How does an antibody grip a helical surface that is greasy in one place and crowded with charge in another? The target, an Hpt domain-containing protein from Oceanospirillaceae, poses this problem: leucines, valines and methionines lie alongside acids and arginines, which are costly to bury without a partner.

Target sequence: MGSMADHFDLESFEMLKDVMEDEFDELLTVYVKDSDQRLPTLHQALHESDATQLRELAHSFKGSSSNISAAPLAELCRQVEQAARDEQLHDLDVVLSQIDVEYAQVRALIQTLL

Starting antibody Fv: VH: EVQLVESGGGLIQPGGSLRLSCVVSGFYILMYPMSWIRQAPGKGLEWVSVIKFVISTHYADSVKGRFTISRDSSQNTLYLQMNSLRAEDTAVYYCAREGPVRIAWGQGTLVTVSS VL: DIQMTQSPSPLSASVGDRVTITCQASQDISDYLNWYQQKPGKAPKLLIHDAKKLAAGVPSRFSGSGSGTDFTFTISSLQPEDIATYYCQQDYDTLLTFGGGTKVEIK

A model of the two together, with the target as the first chain:
Amino acid sequence: MGSMADHFDLESFEMLKDVMEDEFDELLTVYVKDSDQRLPTLHQALHESDATQLRELAHSFKGSSSNISAAPLAELCRQVEQAARDEQLHDLDVVLSQIDVEYAQVRALIQTLL
Amino acid sequence: EVQLVESGGGLIQPGGSLRLSCVVSGFYILMYPMSWIRQAPGKGLEWVSVIKFVISTHYADSVKGRFTISRDSSQNTLYLQMNSLRAEDTAVYYCAREGPVRIAWGQGTLVTVSS
Amino acid sequence: DIQMTQSPSPLSASVGDRVTITCQASQDISDYLNWYQQKPGKAPKLLIHDAKKLAAGVPSRFSGSGSGTDFTFTISSLQPEDIATYYCQQDYDTLLTFGGGTKVEIK
Repeated sequence: MGSMADHFDLESFEMLKDVMEDEFDELLTVYVKDSDQRLPTLHQALHESDATQLRELAHSFKGSSSNISAAPLAELCRQVEQAARDEQLHDLDVVLSQIDVEYAQVRALIQTLL
Repeated sequence: EVQLVESGGGLIQPGGSLRLSCVVSGFYILMYPMSWIRQAPGKGLEWVSVIKFVISTHYADSVKGRFTISRDSSQNTLYLQMNSLRAEDTAVYYCAREGPVRIAWGQGTLVTVSS
Repeated sequence: DIQMTQSPSPLSASVGDRVTITCQASQDISDYLNWYQQKPGKAPKLLIHDAKKLAAGVPSRFSGSGSGTDFTFTISSLQPEDIATYYCQQDYDTLLTFGGGTKVEIK
């Protein structure tokens, strides 16, 4: 398990925690629930070569990951989003595997905070 | 299934206040940018306000300072607080979930501002 | 704000006619332009996204073209069910903006 600094922009993360106060734990909880449901649908969209669905799912996962300052994960999602927008789906299985690994780290770190 | 259900519209006098609600299901409201979009009778669509990310809010110039967008994640509900209402605020107000390809829309709630 | 200017408004045409609607953005928005159809009493329905990509389930008589500041939406052969108001909408900026709409009627 990596450190928080390897998977989050710590300055932004701490700012978010301060701003959210009582709602911060709920934000992290909802993020994990949403992401657990979304990740399989991202893989399914690639399997079906559904570029439009892949773009929508990647865009929203990028947005939610950025919201919690998970910058490396958000960047991987951005790559999938752009490739799907360009209809360049080859090699995205590699990027989705990287997303699986990065999300597992993000998820584990979040769970230690809850 | 994604659903957005607006409520709280009605008839109000100029200068009055009204709060609109939008209960959503099929997704977590905290995870998506959420908007209010309105349409005056016989007129086009006008974006009103958005809450992006956790805390980033933006407003159309016509409502800035009078309207406040907010959300309650525990009830999965979006709000629009409308103060100092004017006749030109008369419209159907839509709750919307933004996306790069598709906006998911509610059915709308009518607000009428009239003496 | 990015302003979107649609023309014509309104538009009358006969069944079977080719209908063309244009949209101008106040600045370069690349291809971040969508087209919506709205029938009375209903929420808008997406027809075209990214300037020219047809949304799922949308008939092929609908098409879009353009990039930058000038965009065109076309109905190749107008059908009675296409009577509606059509809106362009930019998705380039943080704030969404819509064109003023084009009401299409059968003459």

Every structure and every effect on binding here is a computer prediction, with nothing measured. Numbering runs sequentially along each chain. Antibody residues are marked heavy or light, and the rest belong to the target. Each mutant is compared with the parent sequence, meaning the best design so far.

## Heavy 31

What does heavy M31->R do in CDR-H1, where the methionine lies against the target's V30, Y31, D34 and S64? The mutant ranks far worse, and no reliable binding pose emerges. Although D34 offers an opposite charge, arginine probably fits poorly in a partly nonpolar spot that accommodates methionine.

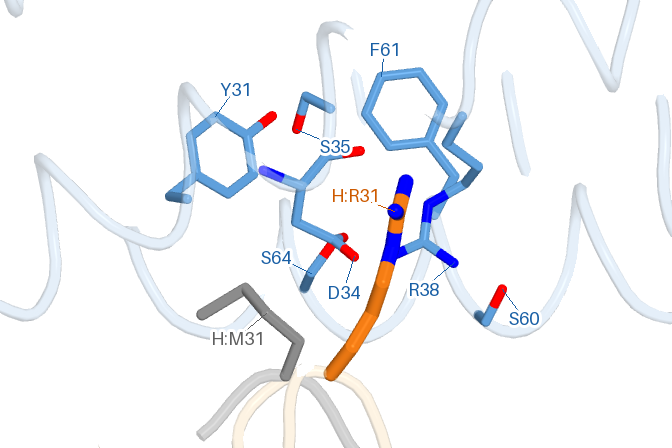
Heavy M31->R, overlaid on the parent pose near Y31, D34 and S64, with the old side chain gray, the new one orange and target residues blue. Dashes in these pictures mark polar contacts in a single prediction; some don't hold up in repeat predictions, and the text doesn't count them.

## Heavy 28 with light 50

Heavy Y28 rests on V30, K33 and D34, while light D50, in CDR-L2, forms salt bridges with R55 and R85. How does heavy Y28->T + light D50->N fare? It ranks far worse, with its placement on the target uncertain. An aromatic ring and a charge disappear together, so this mutant cannot tell us which loss matters.

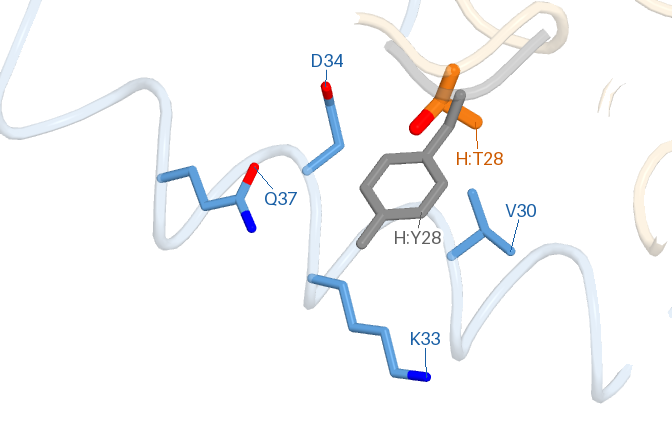
Heavy Y28->T, overlaid on the parent pose beside V30, K33 and D34.

## Heavy 28

Suppose heavy Y28->S is the only edit: can serine stand in for the ring on V30, K33 and D34? This mutant ranks worse. Serine merely grazes V30, which suggests that the tyrosine's broad surface matters more than simply having a hydroxyl.

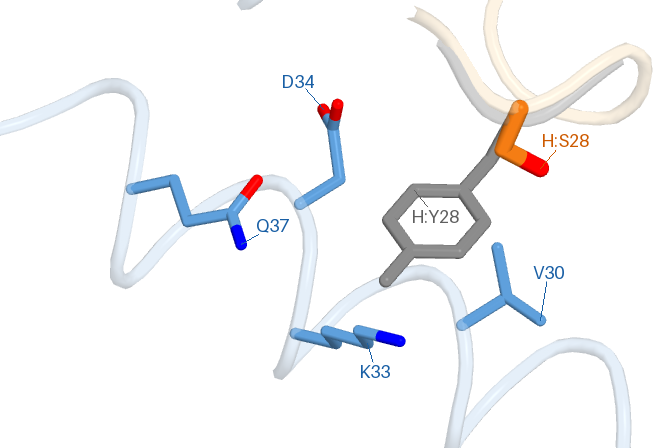
Heavy Y28->S with target V30, K33, D34 and Q37.

## Light 31

In CDR-L1, light D31 pairs with the target's R85. What follows from light D31->L? The design ranks worse. Leucine finds no lasting contact, and light D50 also loses its bridge to R85. Light Y32 gains a hydrogen bond to that arginine, but this apparently cannot replace the charge pairing.

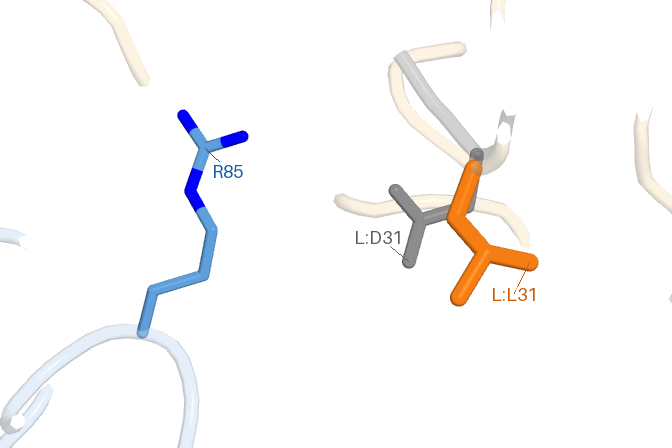
Light D31->L beside target R85.

## Heavy 32

Heavy Y32 hydrogen-bonds to R38 and leans on S60. How will heavy Y32->D do opposite that arginine? It ranks worse than the parent sequence. Aspartate only brushes S60 and makes no bridge to R38. It is probably too short, and a complementary charge is of little use out of reach.

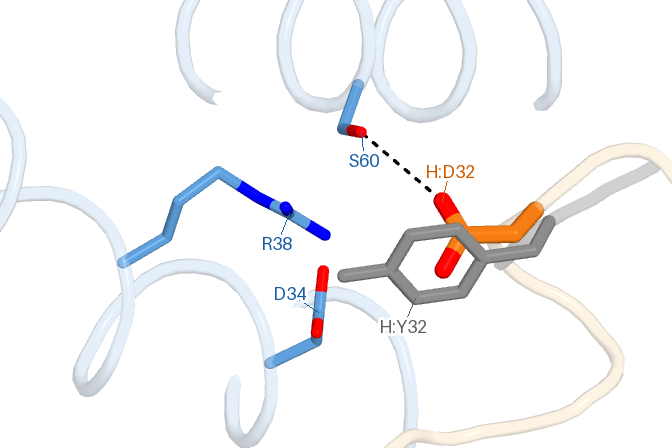
Heavy Y32->D with target D34, R38 and S60.

## Light 31 again

What about light D31->V, which puts a compact, branched side chain in place of the acid paired with R85? Valine also ranks worse. It makes no stable contact, and the bridge from light D50 to R85 again disappears. Since nonpolar residues of different sizes behave alike, the missing charge is the likely cause.

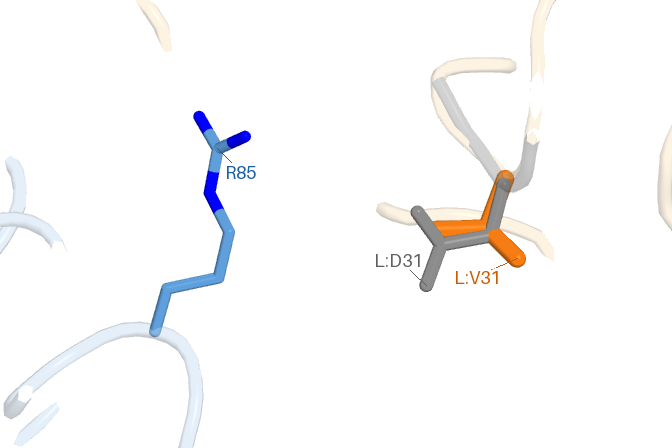
Light D31->V beside target R85.

## Light 50

Light D50->N, taken alone, keeps the shape of the residue that bridges R55 and R85 but makes it neutral. How does that compare? The mutant ranks far worse. Asparagine manages only a hydrogen bond to R55, so the negative charge appears essential to this contact. This edit could by itself account for the earlier result with heavy Y28->T.

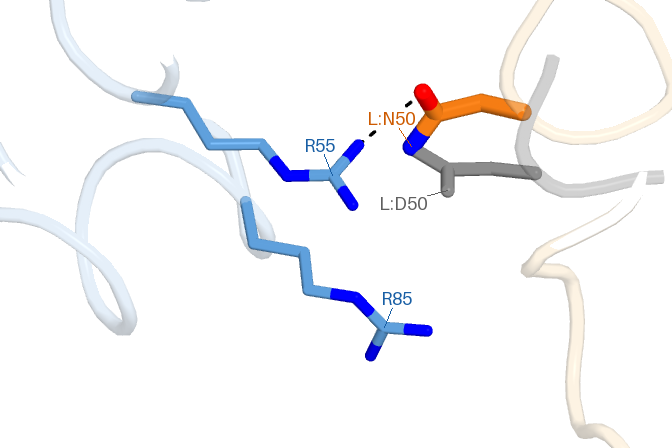
Light D50->N with target R55 and R85.

## Heavy 29 with heavy 53

Heavy I29 has no persistent target contact, and heavy F53, in CDR-H2, sits against N67. What comes of heavy I29->V + heavy F53->S? The pair ranks better and becomes the parent sequence. Valine stays off the target, while serine still meets N67. A small polar residue may suit that amide, or valine may help the loop settle, but the contacts give no clear explanation and neither edit can take the credit alone.

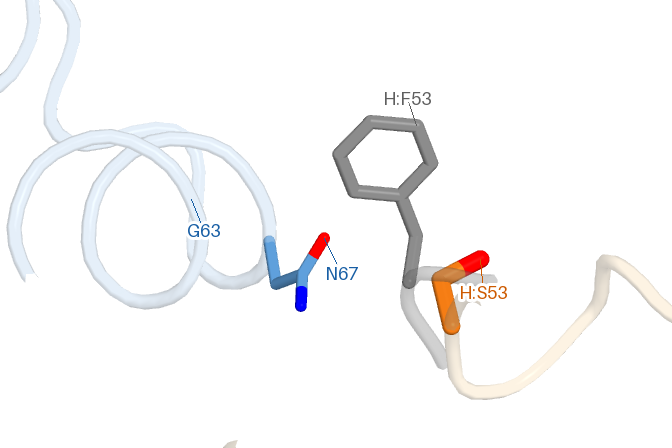
Heavy F53->S with target G63 and N67.

## Heavy 100

In CDR-H3, heavy P100 lies against E56 and H59. What happens with heavy P100->A? Alanine ranks better, and the edit is carried forward. It keeps those neighbors, adds R55 and makes a backbone hydrogen bond to E56, although heavy V101 loses touch with T52. Proline has no backbone NH to donate, so freeing that group is a plausible source of the gain.

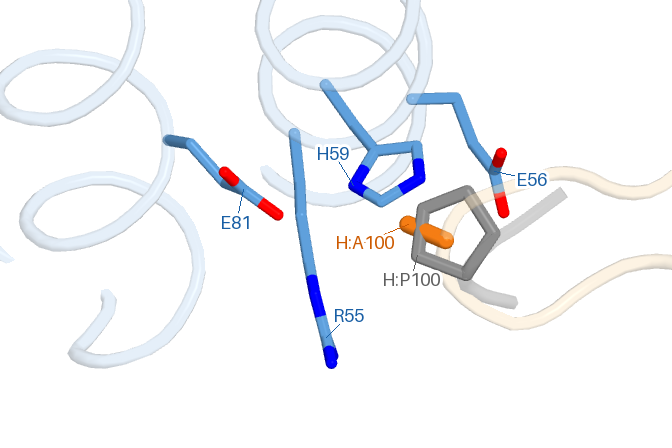
Heavy P100->A with target R55, E56, H59 and E81.

## Heavy 55

Heavy I55, in CDR-H2, touches V19. Does swapping isomers with heavy I55->L matter? The mutant ranks about the same, so isoleucine stays. Leucine reaches L16 as well as V19, but this greasy patch seems content with either shape. An extra contact need not improve predicted binding.

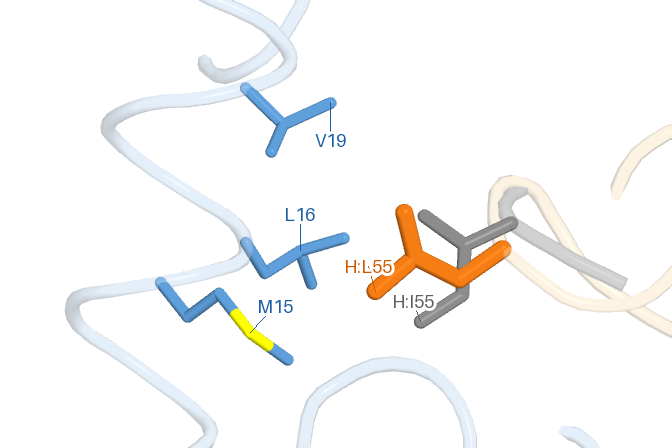
Heavy I55->L with target M15, L16 and V19.

## Heavy 100 with light 32

Heavy A100 nestles against R55, E56 and H59, its backbone bonded to E56, and light Y32 lies on R85. Where does heavy A100->V + light Y32->A land? It ranks far worse. Valine only skims E56, H59 and S60, without the backbone bond, and alanine hardly reaches R85. Heavy M31 loses S64, and light K53 loses its hydrogen bond to the R85 backbone. Crowding by valine and loss of the ring could each contribute.

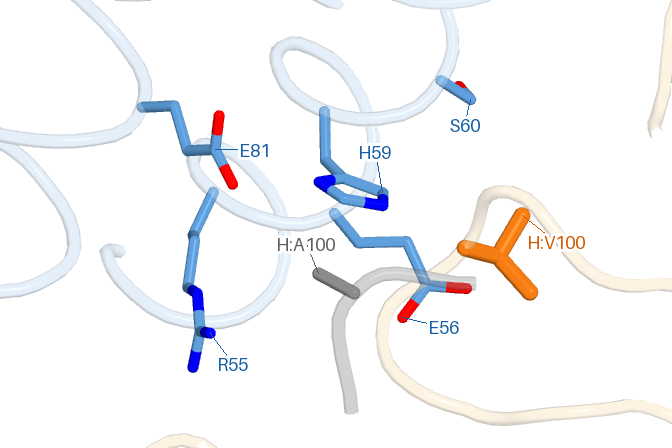
Heavy A100->V with target R55, E56, H59 and S60.

## Heavy 28 again

Heavy Y28->L offers a sizable aliphatic group where the ring covers V30, K33 and D34. How does it do? Leucine ranks worse. It retains V30 and D34 but misses K33, and heavy M31 slips off S64. Together with the serine result, this suggests that the position benefits from tyrosine's length and flat face.

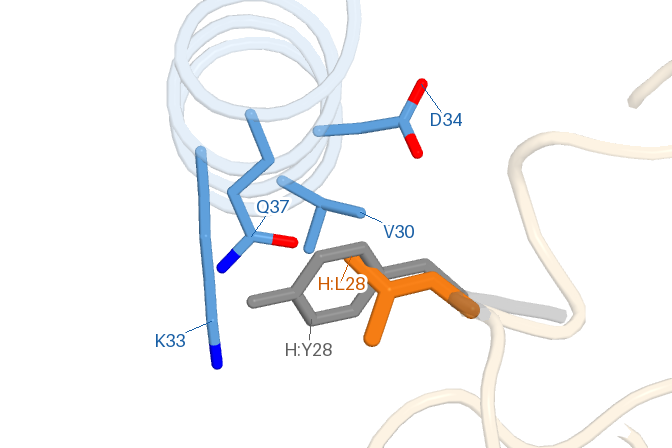
Heavy Y28->L with target V30, K33, D34 and Q37.

## Heavy 53

In the current parent sequence, heavy S53 makes light contact with N67. What does the much longer side chain of heavy S53->R bring? The design ranks worse. Arginine just brushes S66 and N67, while heavy V54 gains contact with N67. The contacts say little about why, though a positive charge with no acidic partner may be a liability.

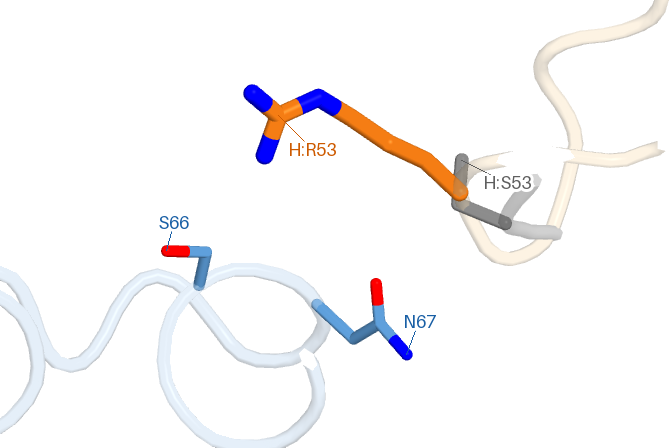
Heavy S53->R with target S66 and N67.

## Light 91

Light D91, in CDR-L3, has no regular contact with the target. Does light D91->Y change anything? It ranks better and joins the parent sequence. The new tyrosine only grazes R55, but light Y32 gains a hydrogen bond to R85. The effect may be indirect, with the ring supporting nearby loops where an acid had no target partner.

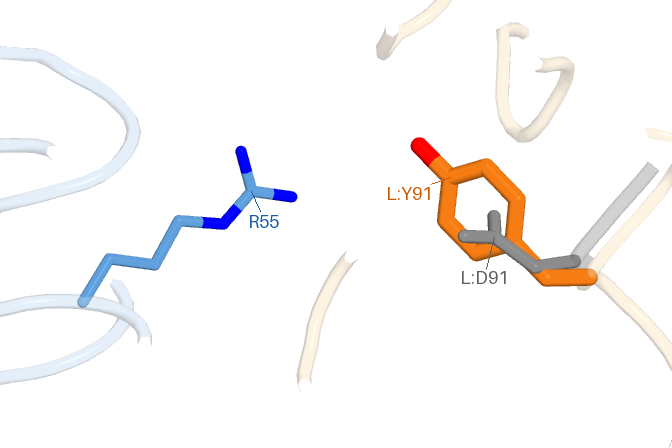
Light D91->Y beside target R55.

## Heavy 53 with heavy 100

Heavy S53 meets N67, and heavy A100 contacts R55, E56 and H59. What is the result of heavy S53->R + heavy A100->V? This combination ranks far worse. Arginine again skims S66 and N67, and heavy K52 loses its backbone hydrogen bond to N67. Valine keeps R55, H59 and the backbone bond to E56 but no longer packs against E56, while heavy V101 picks up R55. Arginine alone cost less in the previous parent sequence, so valine's bulk probably adds to the penalty.

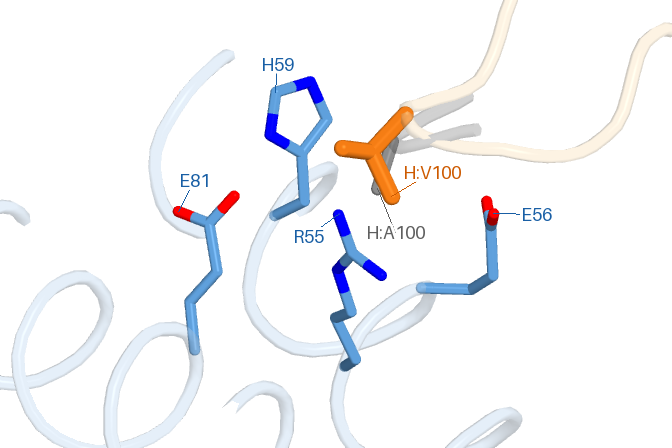
Heavy A100->V with target R55, E56, H59 and E81.

## Heavy 99

Heavy G99 sits in CDR-H3, just within reach of E56 and H59. What happens when heavy G99->N gives it a side chain? The mutant ranks worse. Asparagine presses on E56, and heavy R102 gains a salt bridge there. However, heavy A100 and heavy V101 lose their backbone bonds to E56, and heavy A100 leaves R55. Glycine probably permits the loop shape that presents this backbone to the acid.

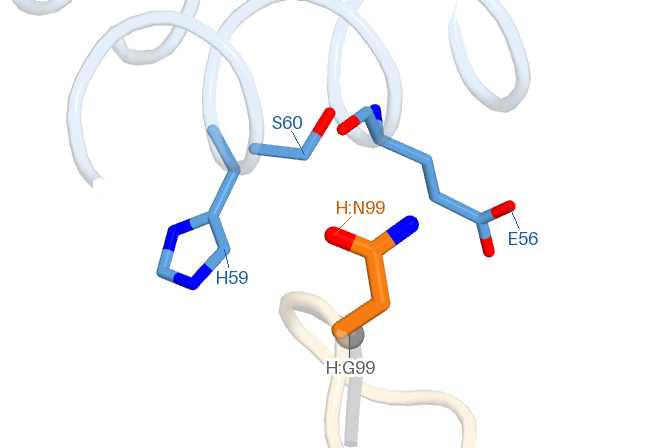
Heavy G99->N with target E56, H59 and S60.

## Light 50 again

Light D50 now bridges only to R55. How does the nonpolar replacement light D50->L fare? It ranks far worse. Leucine lies against R55, and the surroundings rearrange: light D31 bridges to R55, light S30 hydrogen-bonds to R85, and heavy V101 packs on E56. Meanwhile heavy A100 loses R55 and heavy R102 loses its hold on E56. As with asparagine, touching the arginine seems no substitute for pairing with its charge from this position.

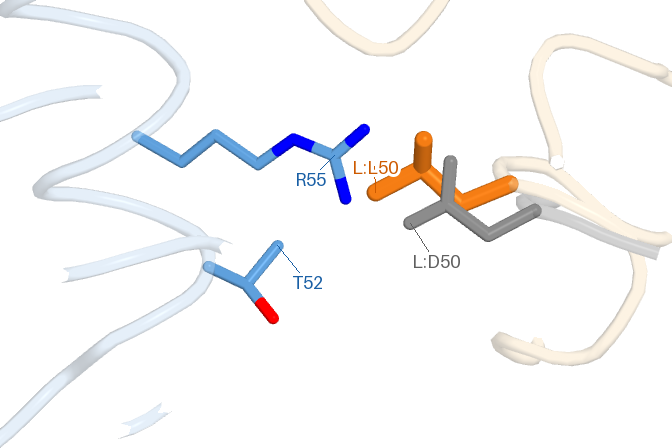
Light D50->L with target T52 and R55, the parent antibody overlaid on the mutant's pose.

## What this target wants

The best design overall carries heavy I29->V + heavy F53->S + heavy P100->A + light D91->Y. It ranks far better than the start, and its interface is predicted with confidence.

Final sequence: VH: EVQLVESGGGLIQPGGSLRLSCVVSGFYVLMYPMSWIRQAPGKGLEWVSVIKSVISTHYADSVKGRFTISRDSSQNTLYLQMNSLRAEDTAVYYCAREGAVRIAWGQGTLVTVSS VL: DIQMTQSPSPLSASVGDRVTITCQASQDISDYLNWYQQKPGKAPKLLIHDAKKLAAGVPSRFSGSGSGTDFTFTISSLQPEDIATYYCQQYYDTLLTFGGGTKVEIK

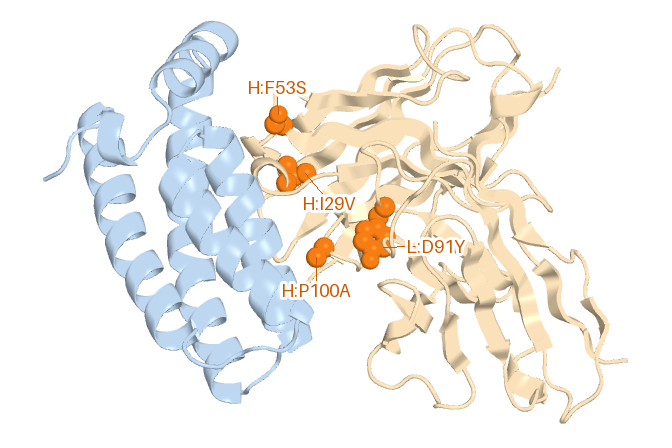
The whole final complex, with the target pale blue, the antibody pale orange and side chains that differ from the start as orange spheres.

So what do the predictions favor? Opposite R55 and R85, they favor acids at light 50 above all and at light 31, with tyrosines at light 32 and 91 nearby. Opposite E56, they favor glycine at heavy 99 and alanine at heavy 100, in a loop whose backbone hydrogen-bonds to the acid from heavy 100 through 102.

In CDR-H1, the preference is for reach and surface: tyrosine at heavy 28 across V30, K33 and D34, methionine at heavy 31, and tyrosine at heavy 32 extending to R38. In CDR-H2, serine suits heavy 53 beside N67, though its gain comes jointly with valine at heavy 29. Either isoleucine or leucine serves at heavy 55 against V19.

The predictions argue against neutralizing the paired light-chain acids, shortening the CDR-H1 tyrosines, placing arginine at heavy 31 or 53, and adding bulk at heavy 99 or, probably, heavy 100.